# Antibody Fv variants against a phosphopantetheine-binding protein

The target is a phosphopantetheine-binding protein from Eubacteriales, or possibly one domain of it. The site is largely helical and combines nonpolar and aromatic side chains with several acidic ones. All structures and binding effects described here are computed predictions, not laboratory measurements.

Target sequence: MERSEILSVLNAKIKEIKDNGKILSEDDYLDFKGAGLNSLELMTIIVYLEDYYEIEFEDEDLLISEYVYIKDLMDIVCKRMQLESL

Starting antibody Fv: VH: QVQLVQSGAEVKKPGSSVKVSCKASGGSFTLYKLSWVRQAPGQGLEWMGGIAVLFGKPNYAQKFQGRVTITADESTSTAYMELSSLRSEDTAVYYCARLDREVDISGPGRYYYKDIWGQGTTVTVSS VL: QSALTQPASVSASPGQSITISCTGTSSDDRRRKRLSWYQQHPGKAPKLLIFDAKFRASGVSHRFSGSKSGNTASLTISGLQAEDEADYYCSSSPGRHNLVFGTGTKVTVL

Structure prediction before any mutation:
């Protein structure tokens, strides 16, 4: 449930930035091979997720050159939501 | 440009309910998180609650829990706040607001916050 | 809701600097990164001045600055001008899905 919610939010936000008519899955690439995001657009999404879920990405999460798939971003959101609930 | 336009002023009797609308234009309404804030005459700002539109999940300030209902209708891009069992103390201006940061793409990777507020809706509860 | 305490009023002459404090009552400092300051002129909606304790919102004069130390945030207005006469509010989120406004400060330009 929580992961499917994050995927829905990401699909809606990515569609706002890059409407290509696709519904993306966890296994889609973030870059031109999938979602079509460049680094600036990915930062825009990260800031949106921080505000939406009321979380903070830390420096370790911002190694965005290591992001390959949409699920990589979803995993960080889940991690930060769990840590911030403590 | 994102804009929030609220319904007009209301005069209500004690014990009744009021439902204020907040129609969004611009942006993607599904992505909104909206807050409702009120201000009694001569008083400060008071947060009442908010809603994440995508899932229709409201949250409420403890003071208003049980009297306030916040909803959103994606088909009309409109959020609603309903306050029941009105009392004279509920006389106030009611605002809807969207509070999001924006990425500054013209500068050196800075982020800045650009709030959007509705024009306010005056609700008068005559005792 | 947690309280954020501000002075009720502050006054100064044009060209002077003033500082408005915003003090929390508990150990929610870990989340105070999202502390904001708002300006409100009579009859108008609030307007964001400062977010994340120290960053100016888009279009806000450099005369406005924010800082935070411990449980207290501060808004400083330098070079005070007549149009700065307004009410000022801090706000923060002491917990998830919870927002609190400060008690408000009326600034009077003498």
């Amino acid at each position: 449930m929580e992961r499917s919610e994050i995927l829905s939010v990401l699909n809606a936000k990515i569609k706002e930035i890059k409407d290509n008519g696709k519904i993306l899955s966890e296994d889609d690439y973030l870059d031109f091979k999938g979602a079509g995001l460049n680094s600036l657009e990915l930062m825009t999404i990260i800031v949106y997720l921080e505000d939406y879920y009321e979380i903070e990405f830390e420096d370790e999460d911002l190694l965005i050159s290591e992001y390959v798939y949409i699920k990589d971003l979803m995993d960080i959101v889940c991690k930060r939501m769990q840590l911030e609930s403590l | 440009q994102v804009q929030l336009v609220q319904s007009g002023a209301e005069v209500k009797k004690p014990g009744s309910s009021v439902k204020v609308s907040c129609k969004a234009s611009g942006g993607s309404f599904t992505l909104y998180k909206l807050s409702w804030v009120r201000q009694a005459p001569g008083q400060g700002l008071e947060w009442m609650g908010g809603i994440a539109v995508l899932f229709g999940k409201p949250n409420y300030a403890q003071k208003f829990q049980g009297r306030v209902t916040i909803t959103a209708d994606e088909s009309t891009s409109t959020a609603y706040m309903e306050l029941s069992s009105l009392r004279s103390e509920d006389t106030a201006v009611y605002y809807c607001a969207r509070l999001d940061r924006e990425v500054d793409i013209s500068g050196p990777g800075r982020y800045y916050y650009k709030d959007i507020w509705g024009q306010g809706t005056t609700v008068t509860v005559s005792s | 809701q947690s309280a954020l305490t501000q002075p009720a009023s502050v006054s100064a002459s044009p060209g002077q600097s003033i500082t408005i404090s915003c003090t929390g009552t508990s150990s929610d400092d870990r989340r105070r990164k999202r502390l904001s300051w708002y300006q409100q002129h009579p009859g108008k909606a609030p307007k964001l001045l400062i977010f994340d304790a120290k960053f100016r919102a888009s279009g806000v004069s450099h005369r406005f600055s924010g800082s935070k130390s411990g449980n207290t945030a501060s808004l400083t207005i330098s070079g005070l001008q007549a149009e700065d006469e307004a009410d000022y509010y801090c706000s923060s989120s002491p917990g998830r899905h919870n927002l609190v406004f400060g008690t408000g400060t009326k600034v009077t330009v003498l």

Numbering is sequential along each chain, and binder residues are labelled heavy or light. Each round mutates the baseline, the best design so far, and is compared with it.

## 1. Heavy Phe55Ile

Introduced into this binder, heavy Phe55Ile is predicted to be neutral for binding. The phenylalanine in CDR-H2 lies against target Glu5, Ser8 and Val9. Isoleucine trades target Ser8 for Tyr52, while light Arg96 loses its hydrogen bond to the target Tyr53 backbone. An aromatic ring seems dispensable here, and the baseline stands.

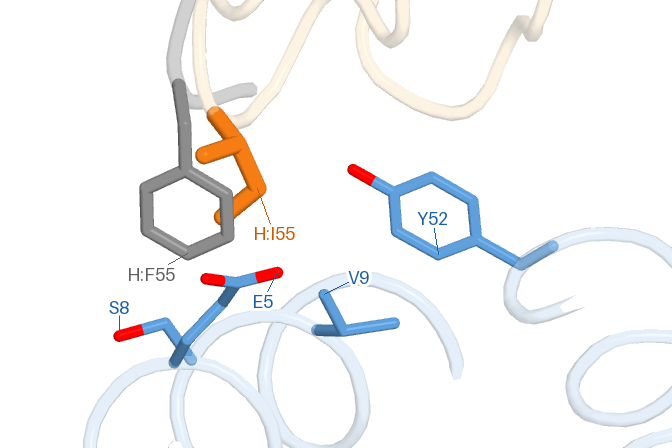
Heavy Phe55Ile near target Glu5, Ser8, Val9 and Tyr52, with the old side chain gray, the new one orange and target residues blue. Here and below, any dashes link polar atoms that lie close in one sampled model; the text counts only contacts that most of the models share.

## 2. Heavy Ser28Asp, Leu31Tyr and Lys57Gly

In this model, heavy Ser28Asp, Leu31Tyr and Lys57Gly appear to leave the binder far worse at binding, and they are discarded. The variant cannot be placed reliably, so any explanation rests on the old contacts. Aspartate would bring like charge beside target Glu16, tyrosine may crowd the leucine's place among target Ala12, Lys13, Glu16 and Tyr48, and glycine cannot keep the salt bridge to target Glu5.

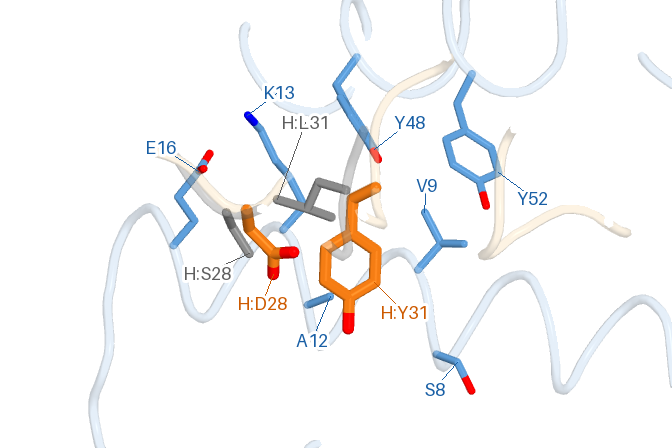
Heavy Leu31Tyr and Ser28Asp laid onto the earlier pose, near target Ala12, Lys13, Glu16 and Tyr48.

## 3. Heavy Ser28Asn, Phe55His and Asp100Lys

Heavy Ser28Asn, Phe55His and Asp100Lys compare very poorly with the baseline in predicted binding and are dropped. Heavy Asp100 sits near target Asp51, so reversing its charge could relieve repulsion, while the other mutations alter contacts around target Glu16 and Val9. No dependable pose emerges, and the cause remains unresolved.

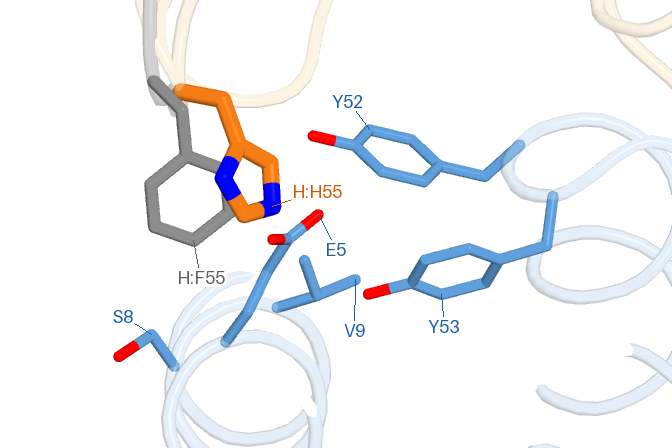
Heavy Phe55His laid onto the earlier pose, near target Glu5, Ser8, Val9 and Tyr52.

## 4. Heavy Arg101His

With heavy Arg101His on the binder, predicted binding is down, and the baseline is kept. This CDR-H3 arginine touches target Val47 and forms salt bridges with target Glu50 and Asp51. The variant's pose is uncertain, but a mostly uncharged imidazole may replace neither the charge pairing nor the aliphatic contact.

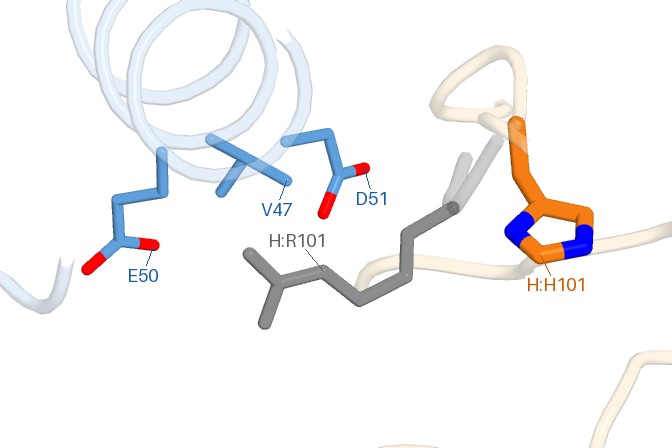
Heavy Arg101His beside target Val47, Glu50 and Asp51.

## 5. Heavy Lys57Gly, Asp100Leu and Ile105Leu

The change to heavy Lys57Gly, Asp100Leu and Ile105Leu greatly loosens the predicted hold on the target and is not retained. It removes the salt bridge to target Glu5 and the acid near target Asp51, and reshapes the side chain against target Leu40. The model finds no convincing placement. Heavy Lys57Gly is shared with round 2, which makes it a suspect, although neither round isolates it.

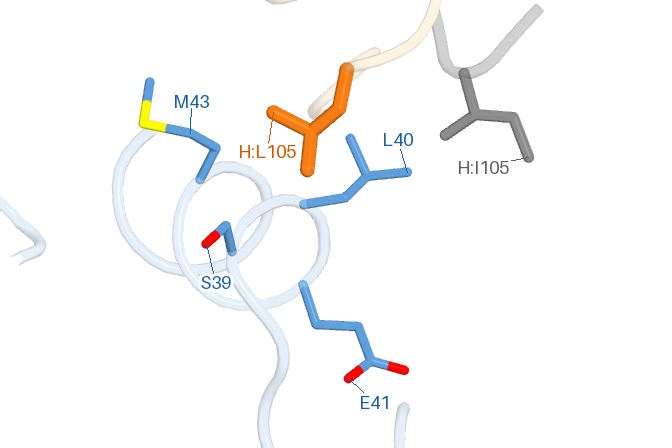
Heavy Ile105Leu laid onto the earlier pose, near target Leu40 and Met43.

## 6. Heavy Phe55Asn

Heavy Phe55Asn is a neutral change for predicted binding, so phenylalanine stays. The amide hydrogen-bonds to target Glu5 and Tyr52 in place of the ring's contacts with target Glu5, Ser8 and Val9. Together with round 1, this suggests that polar and nonpolar contacts serve about equally well here.

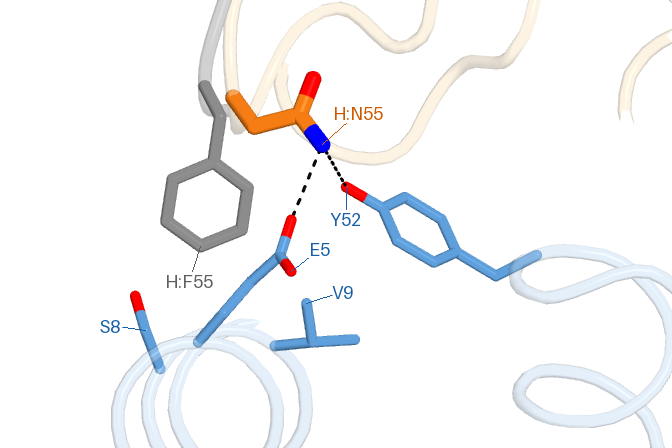
Heavy Phe55Asn among target Glu5, Ser8, Val9 and Tyr52.

## 7. Heavy Val103Arg, heavy Tyr111Pro and light Lys33Arg

Heavy Val103Arg, heavy Tyr111Pro and light Lys33Arg appear to make the modelled binder worse at binding and are set aside. The original heavy residues cover target Met43, Thr44 and Val47, and the light lysine touches target Glu56. The new pose is unreliable. Arginine may suit the largely nonpolar patch poorly, and proline may distort CDR-H3 as well as removing a ring.

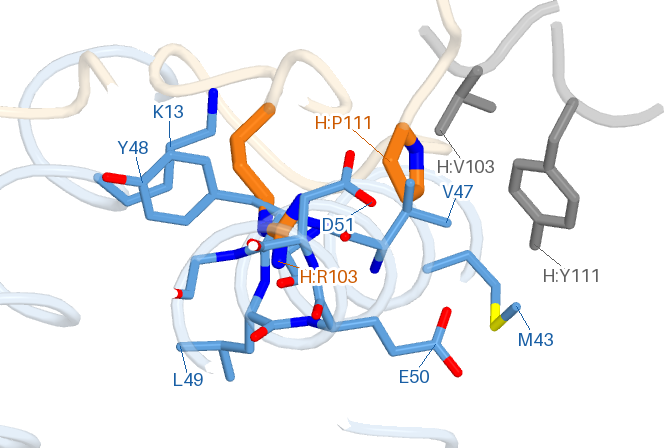
Heavy Val103Arg and Tyr111Pro laid onto the earlier pose, near target Met43, Val47 and Tyr48.

## 8. Heavy Ala52Leu

Heavy Ala52Leu far outperforms the baseline in predicted binding and becomes the new baseline. Both side chains touch target Tyr52, but leucine offers the ring more nonpolar surface, which plausibly seats CDR-H2 better.

Contacts also change elsewhere. Heavy Ser28 gains a hydrogen bond to target Glu16, heavy Tyr113 gains one to target Asp51, and heavy Arg110 pairs with target Glu50. Target Asp51 loses its salt bridge with light Arg34 and its hydrogen bond to the heavy Arg101 backbone, and heavy Ile105 leaves target Leu40. Part of the gain may come from this rearrangement.

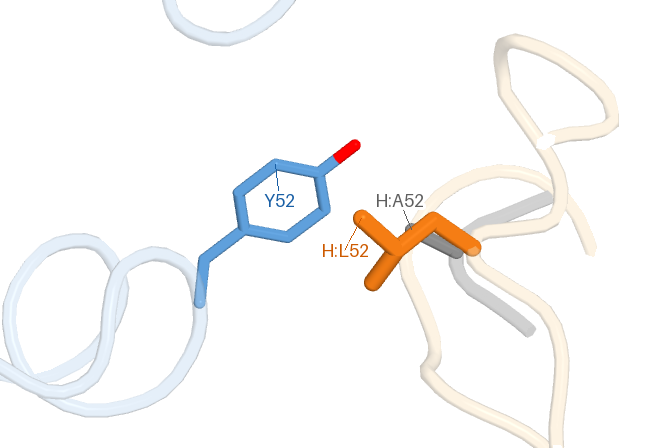
Heavy Ala52Leu against target Tyr52.

## 9. Heavy Leu31Val, heavy Val103Ile and light Gly95Ala

With heavy Leu31Val, heavy Val103Ile and light Gly95Ala, predicted binding falls, and the baseline is unchanged. The pose shifts, moving heavy position 31 from the patch around target Tyr48 to target Thr44. Heavy Ile103 keeps target Met43 but loses Thr44 and Val47, and light position 95 no longer grazes target Glu54. The heavy Leu52 contact with target Tyr52 and the heavy Lys57 salt bridge also disappear. The displacement probably explains the loss, but cannot be traced to one mutation.

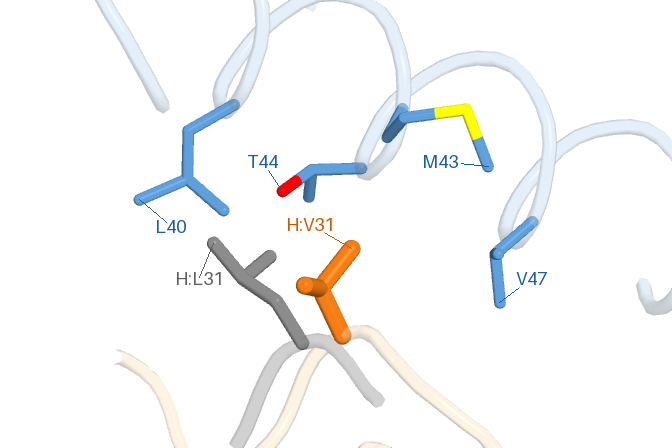
Heavy Leu31Val, with the old binder laid onto the new pose, near target Leu40, Met43, Thr44 and Val47.

## 10. Heavy Arg110Ile

The change to heavy Arg110Ile loosens the modelled hold, so arginine is kept. Its salt bridge to target Glu50 gives way to an isoleucine with no consistent target contact, and the hydrogen bond from heavy Ser28 to target Glu16 also goes. New CDR-H2 contacts with target Ser8 and Tyr52 apparently do not compensate.

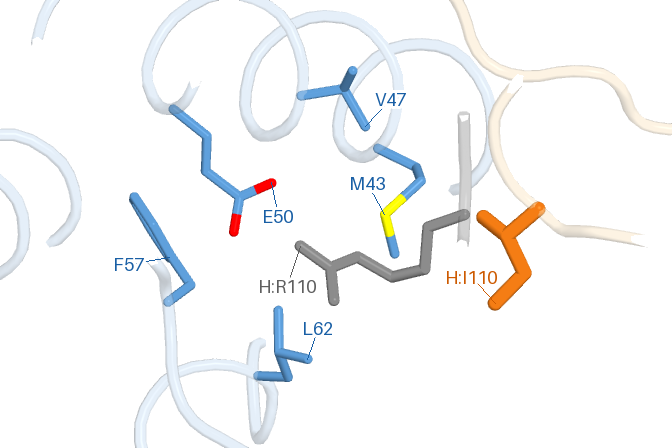
Heavy Arg110Ile near target Met43, Val47 and Glu50.

## 11. Light Ser93Asp

Introduced into this binder, light Ser93Asp is a setback for predicted binding and is dropped. The CDR-L3 serine only brushes target Glu54, whereas aspartate places a negative charge close to it. Repulsion is the likely cost, and light Arg96 also loses contact with target Met81.

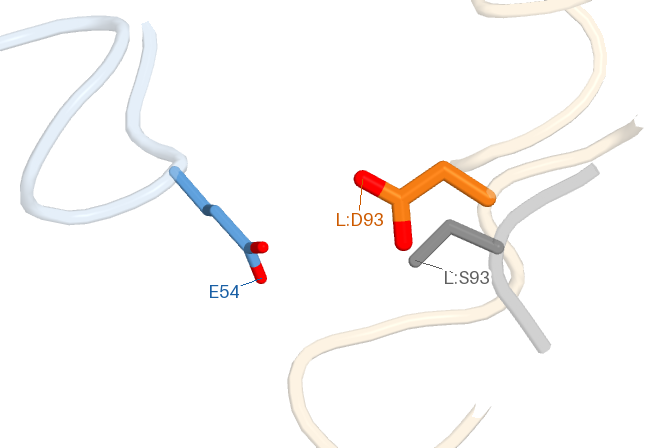
Light Ser93Asp beside target Glu54.

## 12. Heavy Tyr113Lys

In this model, heavy Tyr113Lys appears to weaken binding, and tyrosine stays. The tyrosine rests against target Asp51 and hydrogen-bonds to it, while lysine makes no lasting target contact despite its complementary charge. The heavy Arg110 salt bridge is lost too, and light Arg96 and His97 no longer lie against target Glu54. The ring's shape and reach seem to matter more than charge.

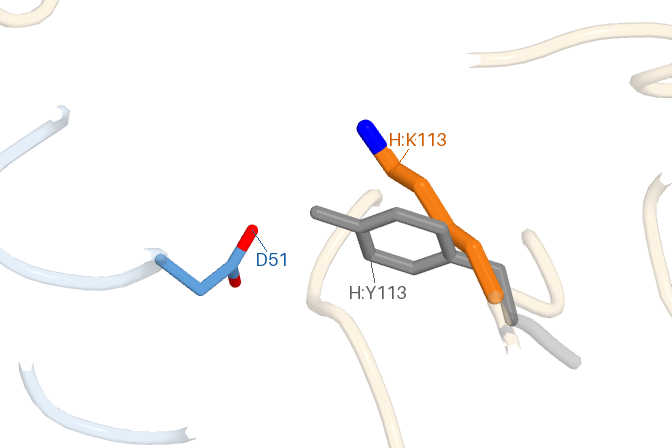
Heavy Tyr113Lys near target Asp51.

## 13. Heavy Leu52Asn

Heavy Leu52Asn falls far below the baseline in predicted binding and is discarded. Asparagine still touches target Tyr52 and adds a hydrogen bond to it. However, heavy Lys33 switches from the backbone of target Asp51 to that of Tyr52, and light His97 loses a hydrogen bond to target Glu54. A short amide may be a poor substitute for leucine's nonpolar surface, though the contacts do not fully explain so large a loss.

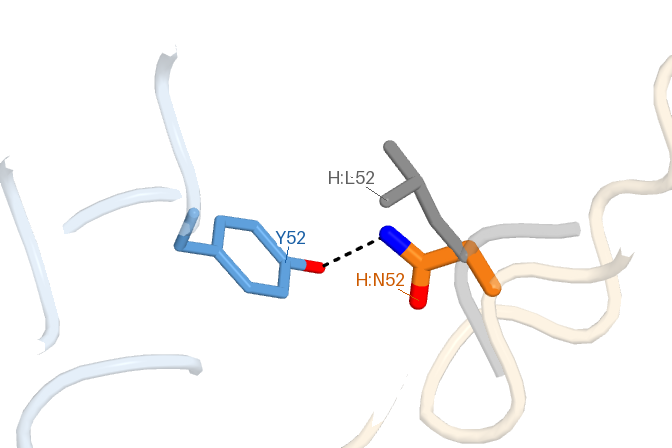
Heavy Leu52Asn against target Tyr52.

## 14. Heavy Leu31Val, Leu52Gln and Arg101Val

With heavy Leu31Val, Leu52Gln and Arg101Val on the binder, predicted binding is up, and all three enter the baseline. Heavy Val31 gives up target Glu16 but keeps Ala12, Lys13 and the backbone hydrogen bond to Tyr48. Heavy Gln52 touches and hydrogen-bonds to target Tyr52, and its extra methylene may allow a fit that asparagine cannot reach. Heavy Leu54 gains contact with target Ser8 and Ala12.

Heavy Val101 stays against target Val47 and Asp51 without the arginine's salt bridges, so those are dispensable in this combination. Valine may preserve an aliphatic contact that histidine does not. No mutation can be credited individually.

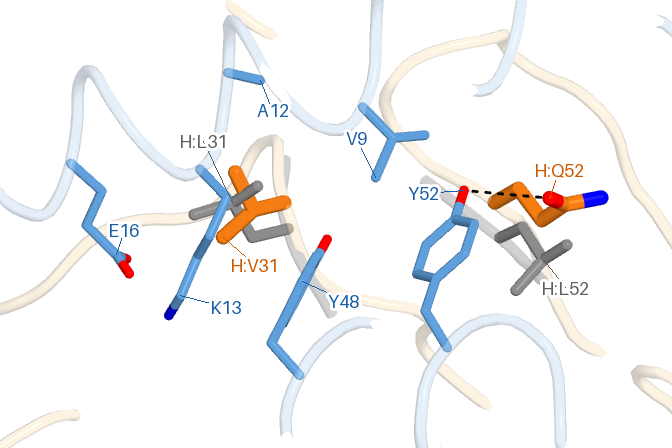
Heavy Leu31Val and Leu52Gln near target Ala12, Lys13, Tyr48 and Tyr52.

## 15. Heavy Ser28Phe, heavy Tyr113His and light Arg34Lys

The change to heavy Ser28Phe, heavy Tyr113His and light Arg34Lys makes the predicted hold far looser and is rejected. No trustworthy pose is obtained. Phenylalanine cannot reproduce the serine's hydrogen bond to target Glu16, histidine may fall short of target Asp51, and lysine alters the contact with target Glu54. Their separate effects are unknown.

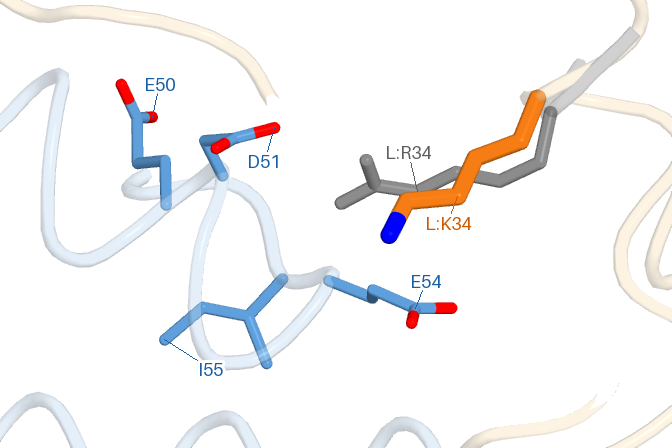
Light Arg34Lys laid onto the earlier pose, near target Glu50, Asp51 and Glu54.

## Final design and target preferences

The best design is that of round 14, which differs from the start by heavy Leu31Val, Ala52Gln and Arg101Val. It is predicted to bind far better than the starting Fv, with moderate confidence in the modelled interface.

Final sequence: VH: QVQLVQSGAEVKKPGSSVKVSCKASGGSFTVYKLSWVRQAPGQGLEWMGGIQVLFGKPNYAQKFQGRVTITADESTSTAYMELSSLRSEDTAVYYCARLDVEVDISGPGRYYYKDIWGQGTTVTVSS VL: QSALTQPASVSASPGQSITISCTGTSSDDRRRKRLSWYQQHPGKAPKLLIFDAKFRASGVSHRFSGSKSGNTASLTISGLQAEDEADYYCSSSPGRHNLVFGTGTKVTVL

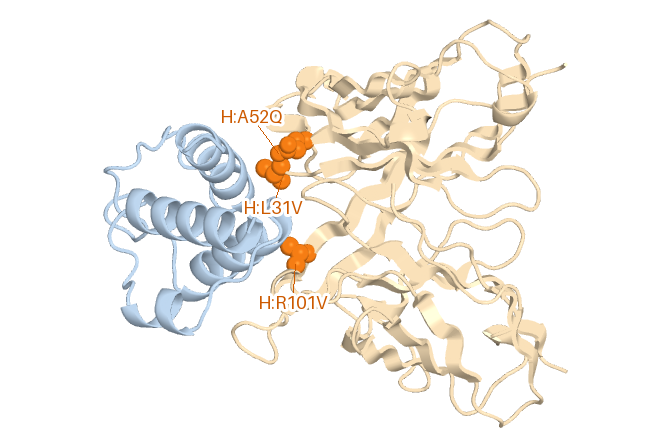
The final complex, with the target pale blue, the binder pale orange and side chains that differ from the start as orange spheres.

The predictions favor close coverage of target Tyr52 from heavy position 52, by leucine or, alongside the two new valines, glutamine. Alanine and asparagine do much less well. Aliphatic side chains at heavy positions 31, 54, 101 and 103 suit the helical surface around target Val9, Ala12, Met43, Val47 and Tyr48. Heavy position 55 accepts phenylalanine, isoleucine or asparagine.

At the acidic residues, the models favor well-placed partners: heavy Ser28 for target Glu16, heavy Lys57 for target Glu5, heavy Tyr113 for target Asp51, and heavy Lys33 with light Ser93, Arg96 and His97 for target Glu54. Arginine is preferred to isoleucine at heavy position 110, although its salt bridge is not among the final contacts. The predictions argue against an acid beside target Glu54, histidine at heavy position 101, and giving up heavy Tyr113 for a positive charge.